Scientist: The target is an HTH crp-type domain-containing protein from Streptomyces.

Target sequence: MTPSPNPEPSRVSDVLSGRRRPEGTLLDGLSLRSRSLMIQLGQTRPYAKGEPLPTGGPDNTVHIVLDGCVSQQRTHFGTSILRFRGPGQVLEEHKLVEPDTPGPTTICLSGTTTLSFPAEALQDLLKQHVVIERRLLTSLETRNRMDERVYSMFKRPPLARVSTLLHHLGATVGVREQGPYGGVRIEGPRQRDLTDALLIGRSSVELALGRLREEGVIHNRYRAIVVRDMAALAEIAERPETRTVKKVTVKKGKKG

Starting minibinder: MSRENSMLVRWTYLKLFVQVDKAVQAYKEEVGPDLVSDEEEQALEQAGLDAVDEFIDKLAKKLA

Backbone model:
Amino acid sequence: MTPSPNPEPSRVSDVLSGRRRPEGTLLDGLSLRSRSLMIQLGQTRPYAKGEPLPTGGPDNTVHIVLDGCVSQQRTHFGTSILRFRGPGQVLEEHKLVEPDTPGPTTICLSGTTTLSFPAEALQDLLKQHVVIERRLLTSLETRNRMDERVYSMFKRPPLARVSTLLHHLGATVGVREQGPYGGVRIEGPRQRDLTDALLIGRSSVELALGRLREEGVIHNRYRAIVVRDMAALAEIAERPETRTVKKVTVKKGKKG
Amino acid sequence: MSRENSMLVRWTYLKLFVQVDKAVQAYKEEVGPDLVSDEEEQALEQAGLDAVDEFIDKLAKKLA
């Protein structure tokens, strides 16, 4: 495809058609046939920033995020567990197997568009097209591993953890900025959301963000974080802990 | 491009995307599904999507 300065198809169309394939998601691995079937079955739905997705009662809707950033939050024993979801990821999938089980509190952190399905209709599609069902299962397993890598590496330094999360957000919910300076704009997540997602202190997040800004890797915009250099952010996120050769009884160091 | 025209281009693209799939499935049914390899099917799909991309580019320029 030749580059063009003219208007391009919307981000929603790119994700649905496979021009953009959010890595590791359901929409990453679907054939054209499978995508066509899902487009025909579903309905695009817009949601405003701050809008919750309905839960409980007669709501039987399953969603695939097409654009935007969504938070999913559960509280266990007084601890709130927050995860971010973005394009290609499925929301409320428990309704496909355990419809009476409460889902997480789900809030659109930015303007969001979903492809939405009645759970029963999607169940029927999955029964008829086992390849789509297997892609869904694979995507959920991949998401589980990704959640571990992004949110649960508790022994890594805060700078590495914040950098990993921001790189993940840039790659999933980031939107390329227009203009001469470029960058990837992450809209929706606030500093408090990063604190809740990583379960580390506010001051540790502030310090990590400060270092990233000092290095010119990110900068703040109104209600957004802009990653100026995704490669540099990835390097910092994967930076090994300083390890020195020590005697045989040394304590384990943290991994990069 | 206006918000309305951008939405019209998006809507049109998705409709044509679905029609490519339907055309390929109709071809398979006419020839015999077992006689169309996965590779042939993918080639037909790509050819259809290339044509859709060309059409959409022209439509977007017209509406810009």
């Amino acid at each position: 495809m030749t580059p063009s300065p003219n208007p391009e198809p919307s981000r929603v169309s790119d994700v649905l058609s496979g021009r953009r394939r959010p890595e590791g998601t359901l929409l990453d691995g679907l054939s054209l046939r499978s995508r066509s079937l899902m487009i025909q079955l579903g309905q695009t739905r817009p949601y405003a920033k701050g809008e919750p997705l309905p839960t409980g009662g007669p709501d039987n809707t399953v969603h695939i995020v097409l654009d935007g950033c969504v938070s999913q939050q559960r509280t266990h024993f007084g601890t709130s567990i927050l995860r971010f979801r973005g394009p290609g990821q499925v929301l409320e999938e428990h309704k496909l197997v355990e419809p009476d089980t409460p889902g997480p509190t789900t809030i659109c952190l930015s303007g969001t568009t979903t492809l939405s399905f009645p759970a029963e209709a999607l169940q029927d599609l999955l029964k008829q097209h086992v390849v789509i069902e297997r892609r869904l299962l694979t995507s959920l397993e991949t998401r589980n591993r990704m959640d571990e890598r992004v949110y649960s590496m508790f022994k890594r330094p805060p700078l590495a953890r914040v950098s990993t999360l921001l790189h993940h957000l840039g790659a999933t919910v980031g939107v390329r900025e227009q203009g001469p300076y470029g960058g990837v704009r992450i809209e929706g997540p606030r500093q408090r959301d990063l604190t809740d997602a990583l379960l580390i202190g506010r001051s540790s997040v502030e310090l990590a963000l400060g270092r990233l800004r000092e290095e010119g890797v990110i900068h703040n915009r109104y209600r957004a974080i802009v990653v100026r250099d995704m490669a540099a952010l990835a390097e910092i996120a994967e930076r090994p802990e300083t390890r020195t050769v020590k005697k045989v009884t040394v304590k384990k160091g943290k991994k990069g | 491009m206006s918000r309305e025209n951008s939405m019209l281009v998006r809507w049109t693209y998705l409709k044509l995307f679905v029609q490519v799939d339907k055309a390929v499935q109709a071809y398979k049914e006419e020839v015999g599904p077992d006689l169309v390899s996965d590779e042939e099917e993918q080639a037909l799909e790509q050819a259809g999507l290339d044509a859709v991309d060309e059409f959409i580019d022209k439509l977007a320029k017209k509406l810009a």

Colleague: Every structure and outcome here comes from prediction, with nothing measured in an experiment.

Scientist: What happens when the binder takes leucine 49 to phenylalanine and aspartate 53 to tryptophan?

Colleague: The modelled interface deteriorates sharply. On the binder's second helix, Leu49 rests against target Leu32 and Asp53 forms a salt bridge with target Arg19. This candidate cannot be placed reliably, so added bulk and lost charge are both suspects.

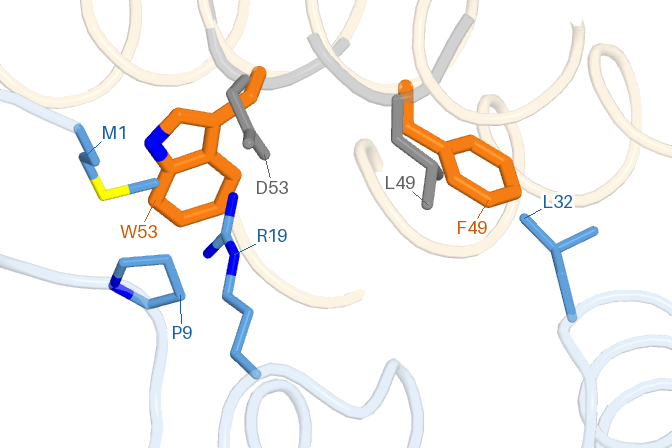
Leucine 49 to phenylalanine and aspartate 53 to tryptophan, overlaid on the earlier pose, with old side chains gray, new ones orange and target residues, including Arg19 and Leu32, blue. Each close-up shows one of several predicted models, with close polar atoms joined by dashes; the discussion ignores those that don't recur across predictions.

Scientist: And phenylalanine 17 to tyrosine with alanine 64 to glutamate?

Colleague: That scores below the baseline, still the starting design. Phe17, on the binder's first helix, touches target Ser17, Leu32, Arg35 and Ile39, while binder Ala64 has no steady partner. A hydroxyl may suit that partly greasy patch poorly, but no dependable pose confirms it.

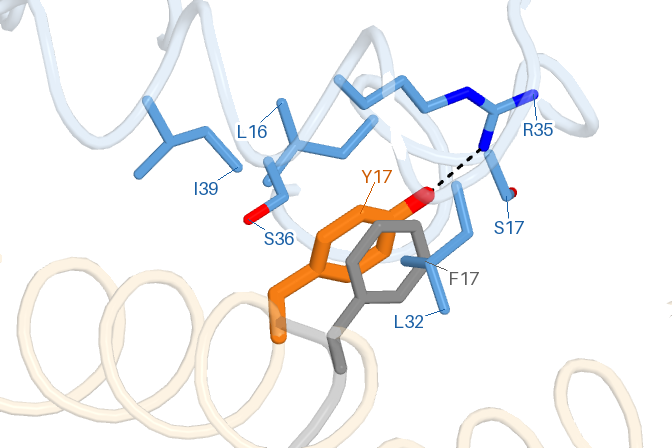
Phenylalanine 17 to tyrosine, near target Leu32, Arg35 and Ile39.

Scientist: What about arginine 10 to asparagine?

Colleague: The modelled interface improves greatly, making this the baseline. On the first helix, Arg10 lay against target Ser10 and Ser13; asparagine hydrogen-bonds to that Ser10 and touches target Val12. The binder shifts, bringing its Met7 to target Pro46 and its Tyr13 to target Ser13 and Leu16. Dropping a long, charged side chain may let the helix settle better.

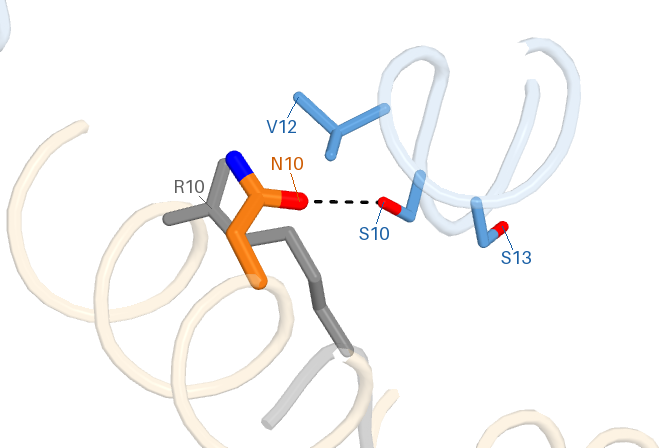
Arginine 10 to asparagine, with target Ser10, Val12 and Ser13.

Scientist: How do tyrosine 13 to glutamine and aspartate 53 to arginine fare?

Colleague: They score far below the baseline, with no reliable pose. The binder gives up the ring against target Ser13 and Leu16, and puts a positive charge where it paired with target Arg19. Either could hurt.

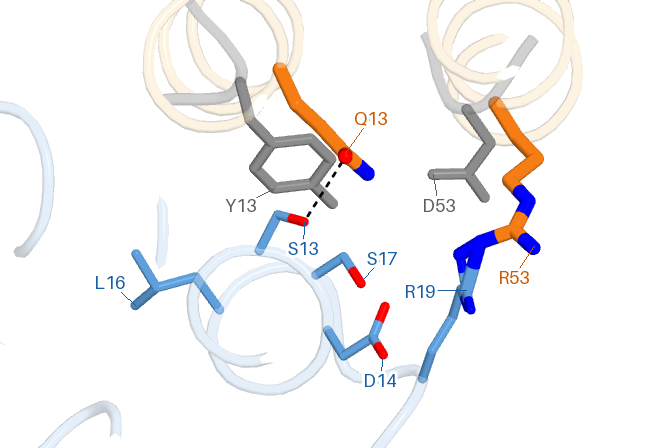
Tyrosine 13 to glutamine and aspartate 53 to arginine, with target Ser13, Leu16 and Arg19.

Scientist: Phenylalanine 17 to methionine, plus aspartate 21 to glutamate?

Colleague: Together they are predicted to diminish binding greatly. Methionine loses the ring's contacts with target Arg35 and Ser36. One helical turn along, glutamate keeps the charge but loses aspartate's salt bridge to target Arg33 and hydrogen bond to Ser36, and the pose shifts. Side-chain length may matter there.

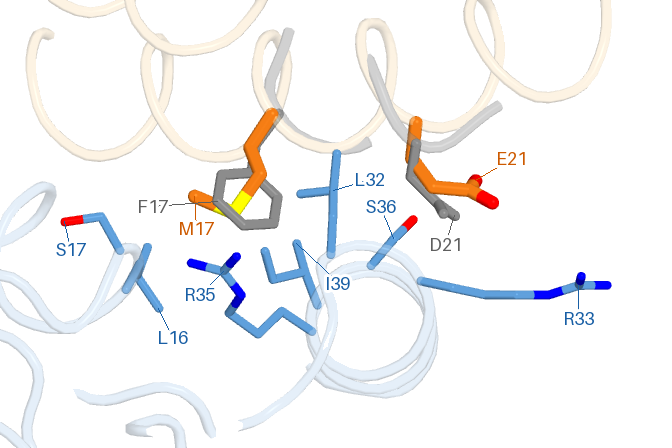
Phenylalanine 17 to methionine and aspartate 21 to glutamate, with target Arg33, Arg35 and Ser36.

Scientist: Suppose phenylalanine 17 to methionine comes with alanine 64 to glycine?

Colleague: The modelled interface deteriorates. Methionine keeps target Leu32, Arg35 and Ile39 but misses Leu16 and Ser36, while the binder's last residue stays unengaged. The broad ring probably fills this site better, though neither mutation is isolated.

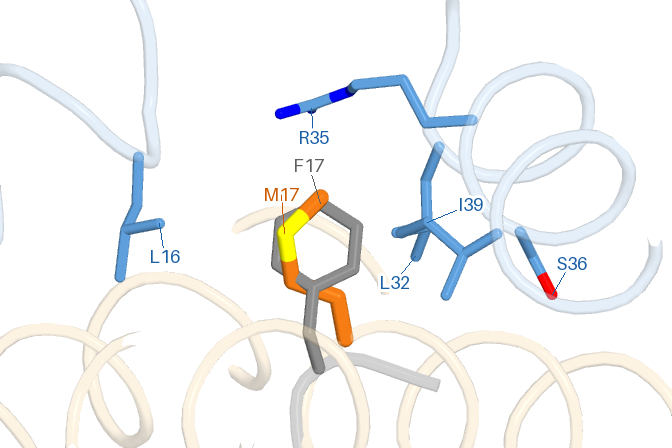
Phenylalanine 17 to methionine, among target Leu16, Leu32 and Ile39.

Scientist: What of methionine 1 to arginine and aspartate 21 to asparagine?

Colleague: This candidate falls far below the baseline. Binder position 1 has no stable contact either way. Neutral Asn21 stays beside target Arg33 and Ser36, but the salt bridge and hydrogen bond disappear and the binder shifts, suggesting that aspartate's size alone is insufficient.

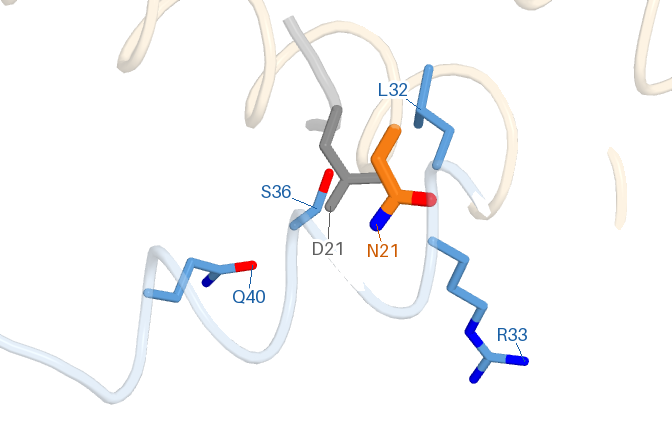
Aspartate 21 to asparagine, beside target Arg33 and Ser36.

Scientist: And alanine 64 to leucine alone?

Colleague: The modelled interface is essentially unchanged, so the baseline keeps alanine. Leucine lets the binder's tail reach Pro7 in a target loop, but the extra contact brings no evident benefit.

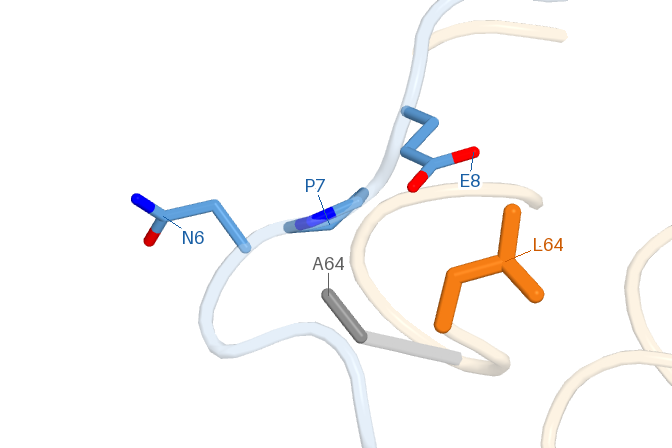
Alanine 64 to leucine, near target Asn6, Pro7 and Glu8.

Scientist: How about phenylalanine 17 to methionine with glutamate 45 to tyrosine?

Colleague: Predicted binding diminishes steeply. Both original residues touch target Leu32, one from each binder helix. Changing both may disrupt packing around it, but the new pose is too uncertain to tell.

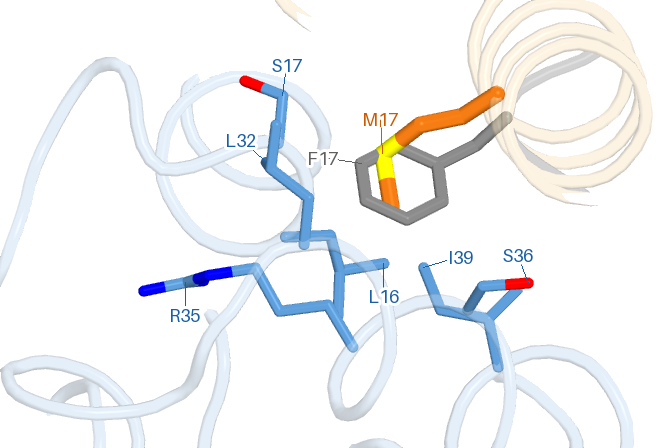
Phenylalanine 17 to methionine, with target Leu32, Arg35 and Ile39.

Scientist: Phenylalanine 17 to glutamate, by itself?

Colleague: The modelled interface deteriorates severely, leaving no trustworthy pose. The ring's target neighbours include Leu16, Leu32 and Ile39, and burying a charge among such hydrophobic residues is likely costly.

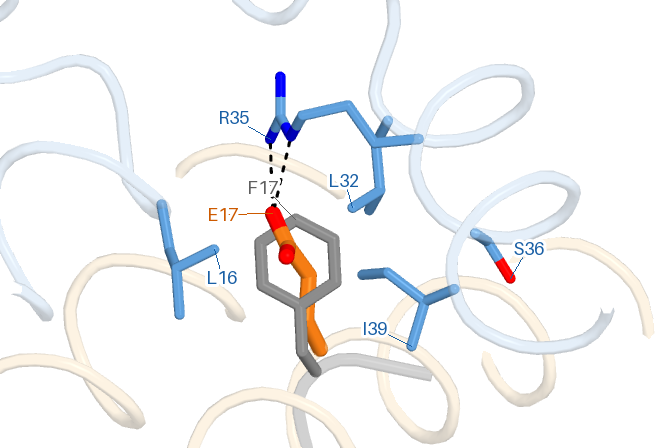
Phenylalanine 17 to glutamate, among target Leu16, Leu32 and Ile39.

Scientist: What comes of tryptophan 11 to asparagine and glutamate 45 to leucine?

Colleague: They are predicted to boost binding, and both enter the baseline. Binder Trp11 had no steady partner, whereas asparagine hydrogen-bonds to Thr44 on a target strand. Leu45 retains target Leu32 and adds Arg33, while binder Gln42 and Gln46 also gather around Leu32, Gln42 bonding to its backbone. Either mutation could supply the gain.

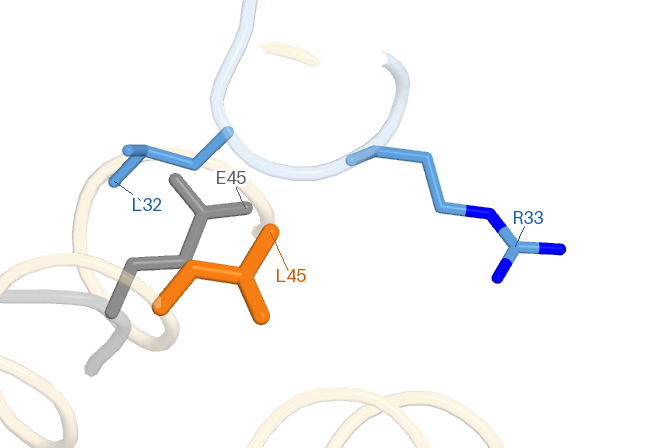
Glutamate 45 to leucine, beside target Leu32 and Arg33.

Scientist: And glutamate 41 to isoleucine?

Colleague: It scores below the baseline. Glu41, on the binder's second helix, only grazes target Arg33, and isoleucine makes no lasting contact. Neighbouring Gln42 loses its hold on target Leu32, so the cost may be indirect, or reflect lost attraction to the arginine.

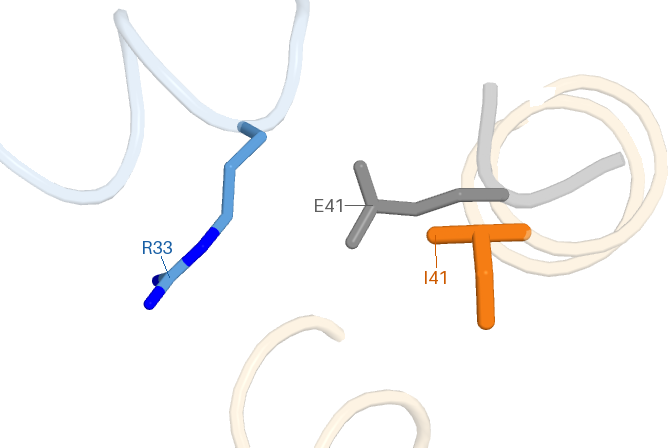
Glutamate 41 to isoleucine, near target Arg33.

Scientist: What does asparagine 10 to isoleucine do?

Colleague: The modelled interface improves, and this becomes the baseline. Asparagine by now touches only target Val12; isoleucine also reaches Pro9, plausibly a better match for those nonpolar neighbours. Binder Met1 and Ser6 gain hydrogen bonds to the target loop at Asn6 and Pro7, respectively.

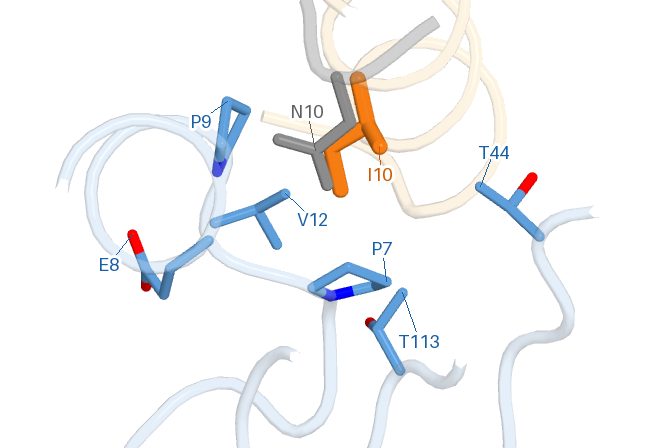
Asparagine 10 to isoleucine, with target Pro7, Pro9 and Val12.

Scientist: Methionine 7 to tyrosine, together with isoleucine 10 to tryptophan?

Colleague: The pair is predicted to diminish binding. Tyrosine keeps target Pro46 but trades Pro7 for Thr44 and Arg45. Tryptophan leaves target Pro9 and reaches others, including Val15, Leu66 and Thr113. The binder shifts and loses those loop hydrogen bonds, so the larger rings may displace more than they contribute.

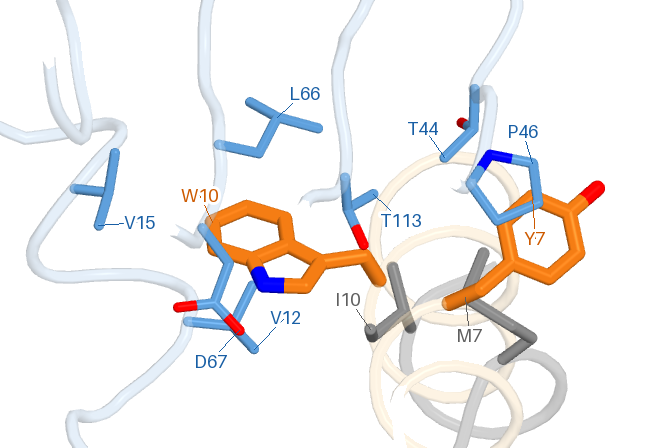
Methionine 7 to tyrosine and isoleucine 10 to tryptophan, with target Val12, Pro46 and Leu66.

Scientist: What about leucine 14 to isoleucine and glutamine 42 to lysine?

Colleague: The modelled interface deteriorates. Isoleucine meets the same target residues, Leu16, Ile39 and Thr44, though binder Phe17 loses Leu16. Lysine merely brushes target Leu32, without glutamine's backbone hydrogen bond. Altered branching or the missing bond could be responsible.

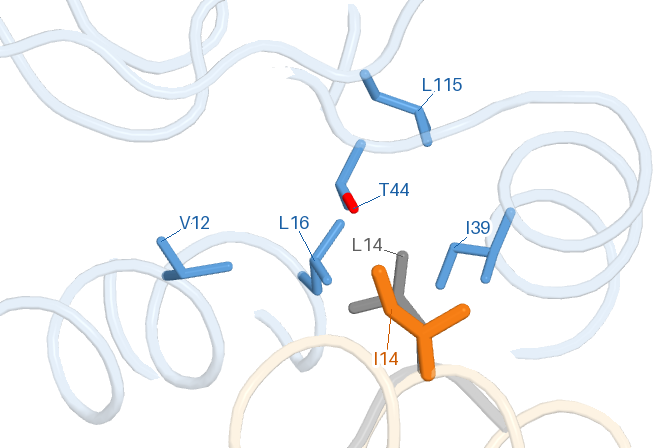
Leucine 14 to isoleucine, among target Leu16, Ile39 and Thr44.

Scientist: And arginine 3 to glutamate?

Colleague: It scores about level with the baseline, which keeps arginine. Both side chains lean on target Pro7 from the start of the first helix, so charge seems unimportant here.

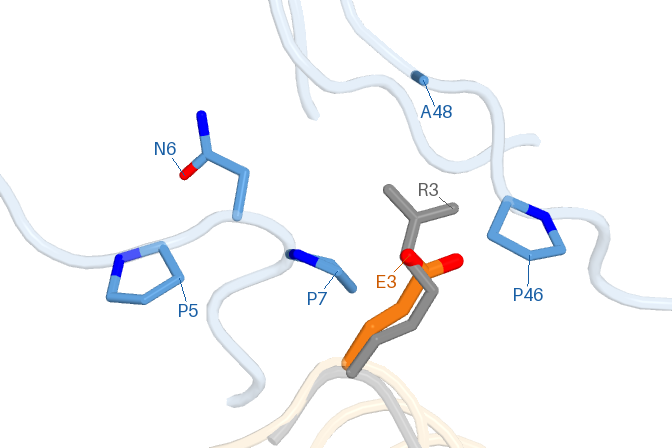
Arginine 3 to glutamate, near target Pro7 and Pro46.

Scientist: Which candidate ranks highest overall?

Colleague: The one combining arginine 10 to isoleucine, tryptophan 11 to asparagine and glutamate 45 to leucine. It scores far above the start, with a confidently predicted interface.

Its sequence: MSRENSMLVINTYLKLFVQVDKAVQAYKEEVGPDLVSDEEEQALLQAGLDAVDEFIDKLAKKLA

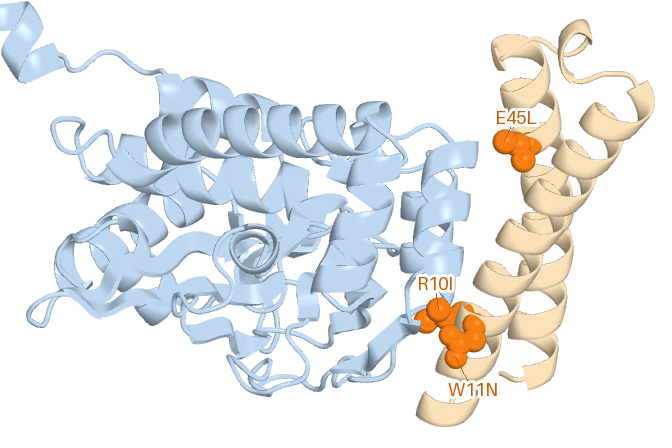
The whole final complex, with the target pale blue, the binder pale orange and side chains that differ from the start as orange spheres.

Scientist: So what does this target want from a binder?

Colleague: The predictions favor a hydrophobic face on the first helix: Ile10 against target Pro9 and Val12, Tyr13 and Leu14 against target Leu16, and Phe17 spanning target Leu16, Leu32 and Ile39. Short polar residues flank that core, with Asp21 bonding to target Arg33 and Ser36, and Asn11 to target Thr44. On the second helix, they favor Gln42, Leu45 and Leu49 around target Leu32, Glu41 near target Arg33, and Asp53 paired with target Arg19. Binder positions 3 and 64 appear more tolerant.

Single mutations argue against arginine at binder position 10, glutamate at 17 and isoleucine at 41. Less decisively, paired mutations argue against methionine or tyrosine at 17, lengthening or neutralizing Asp21, replacing Asp53, and bulky rings at 7, 10, 45 or 49.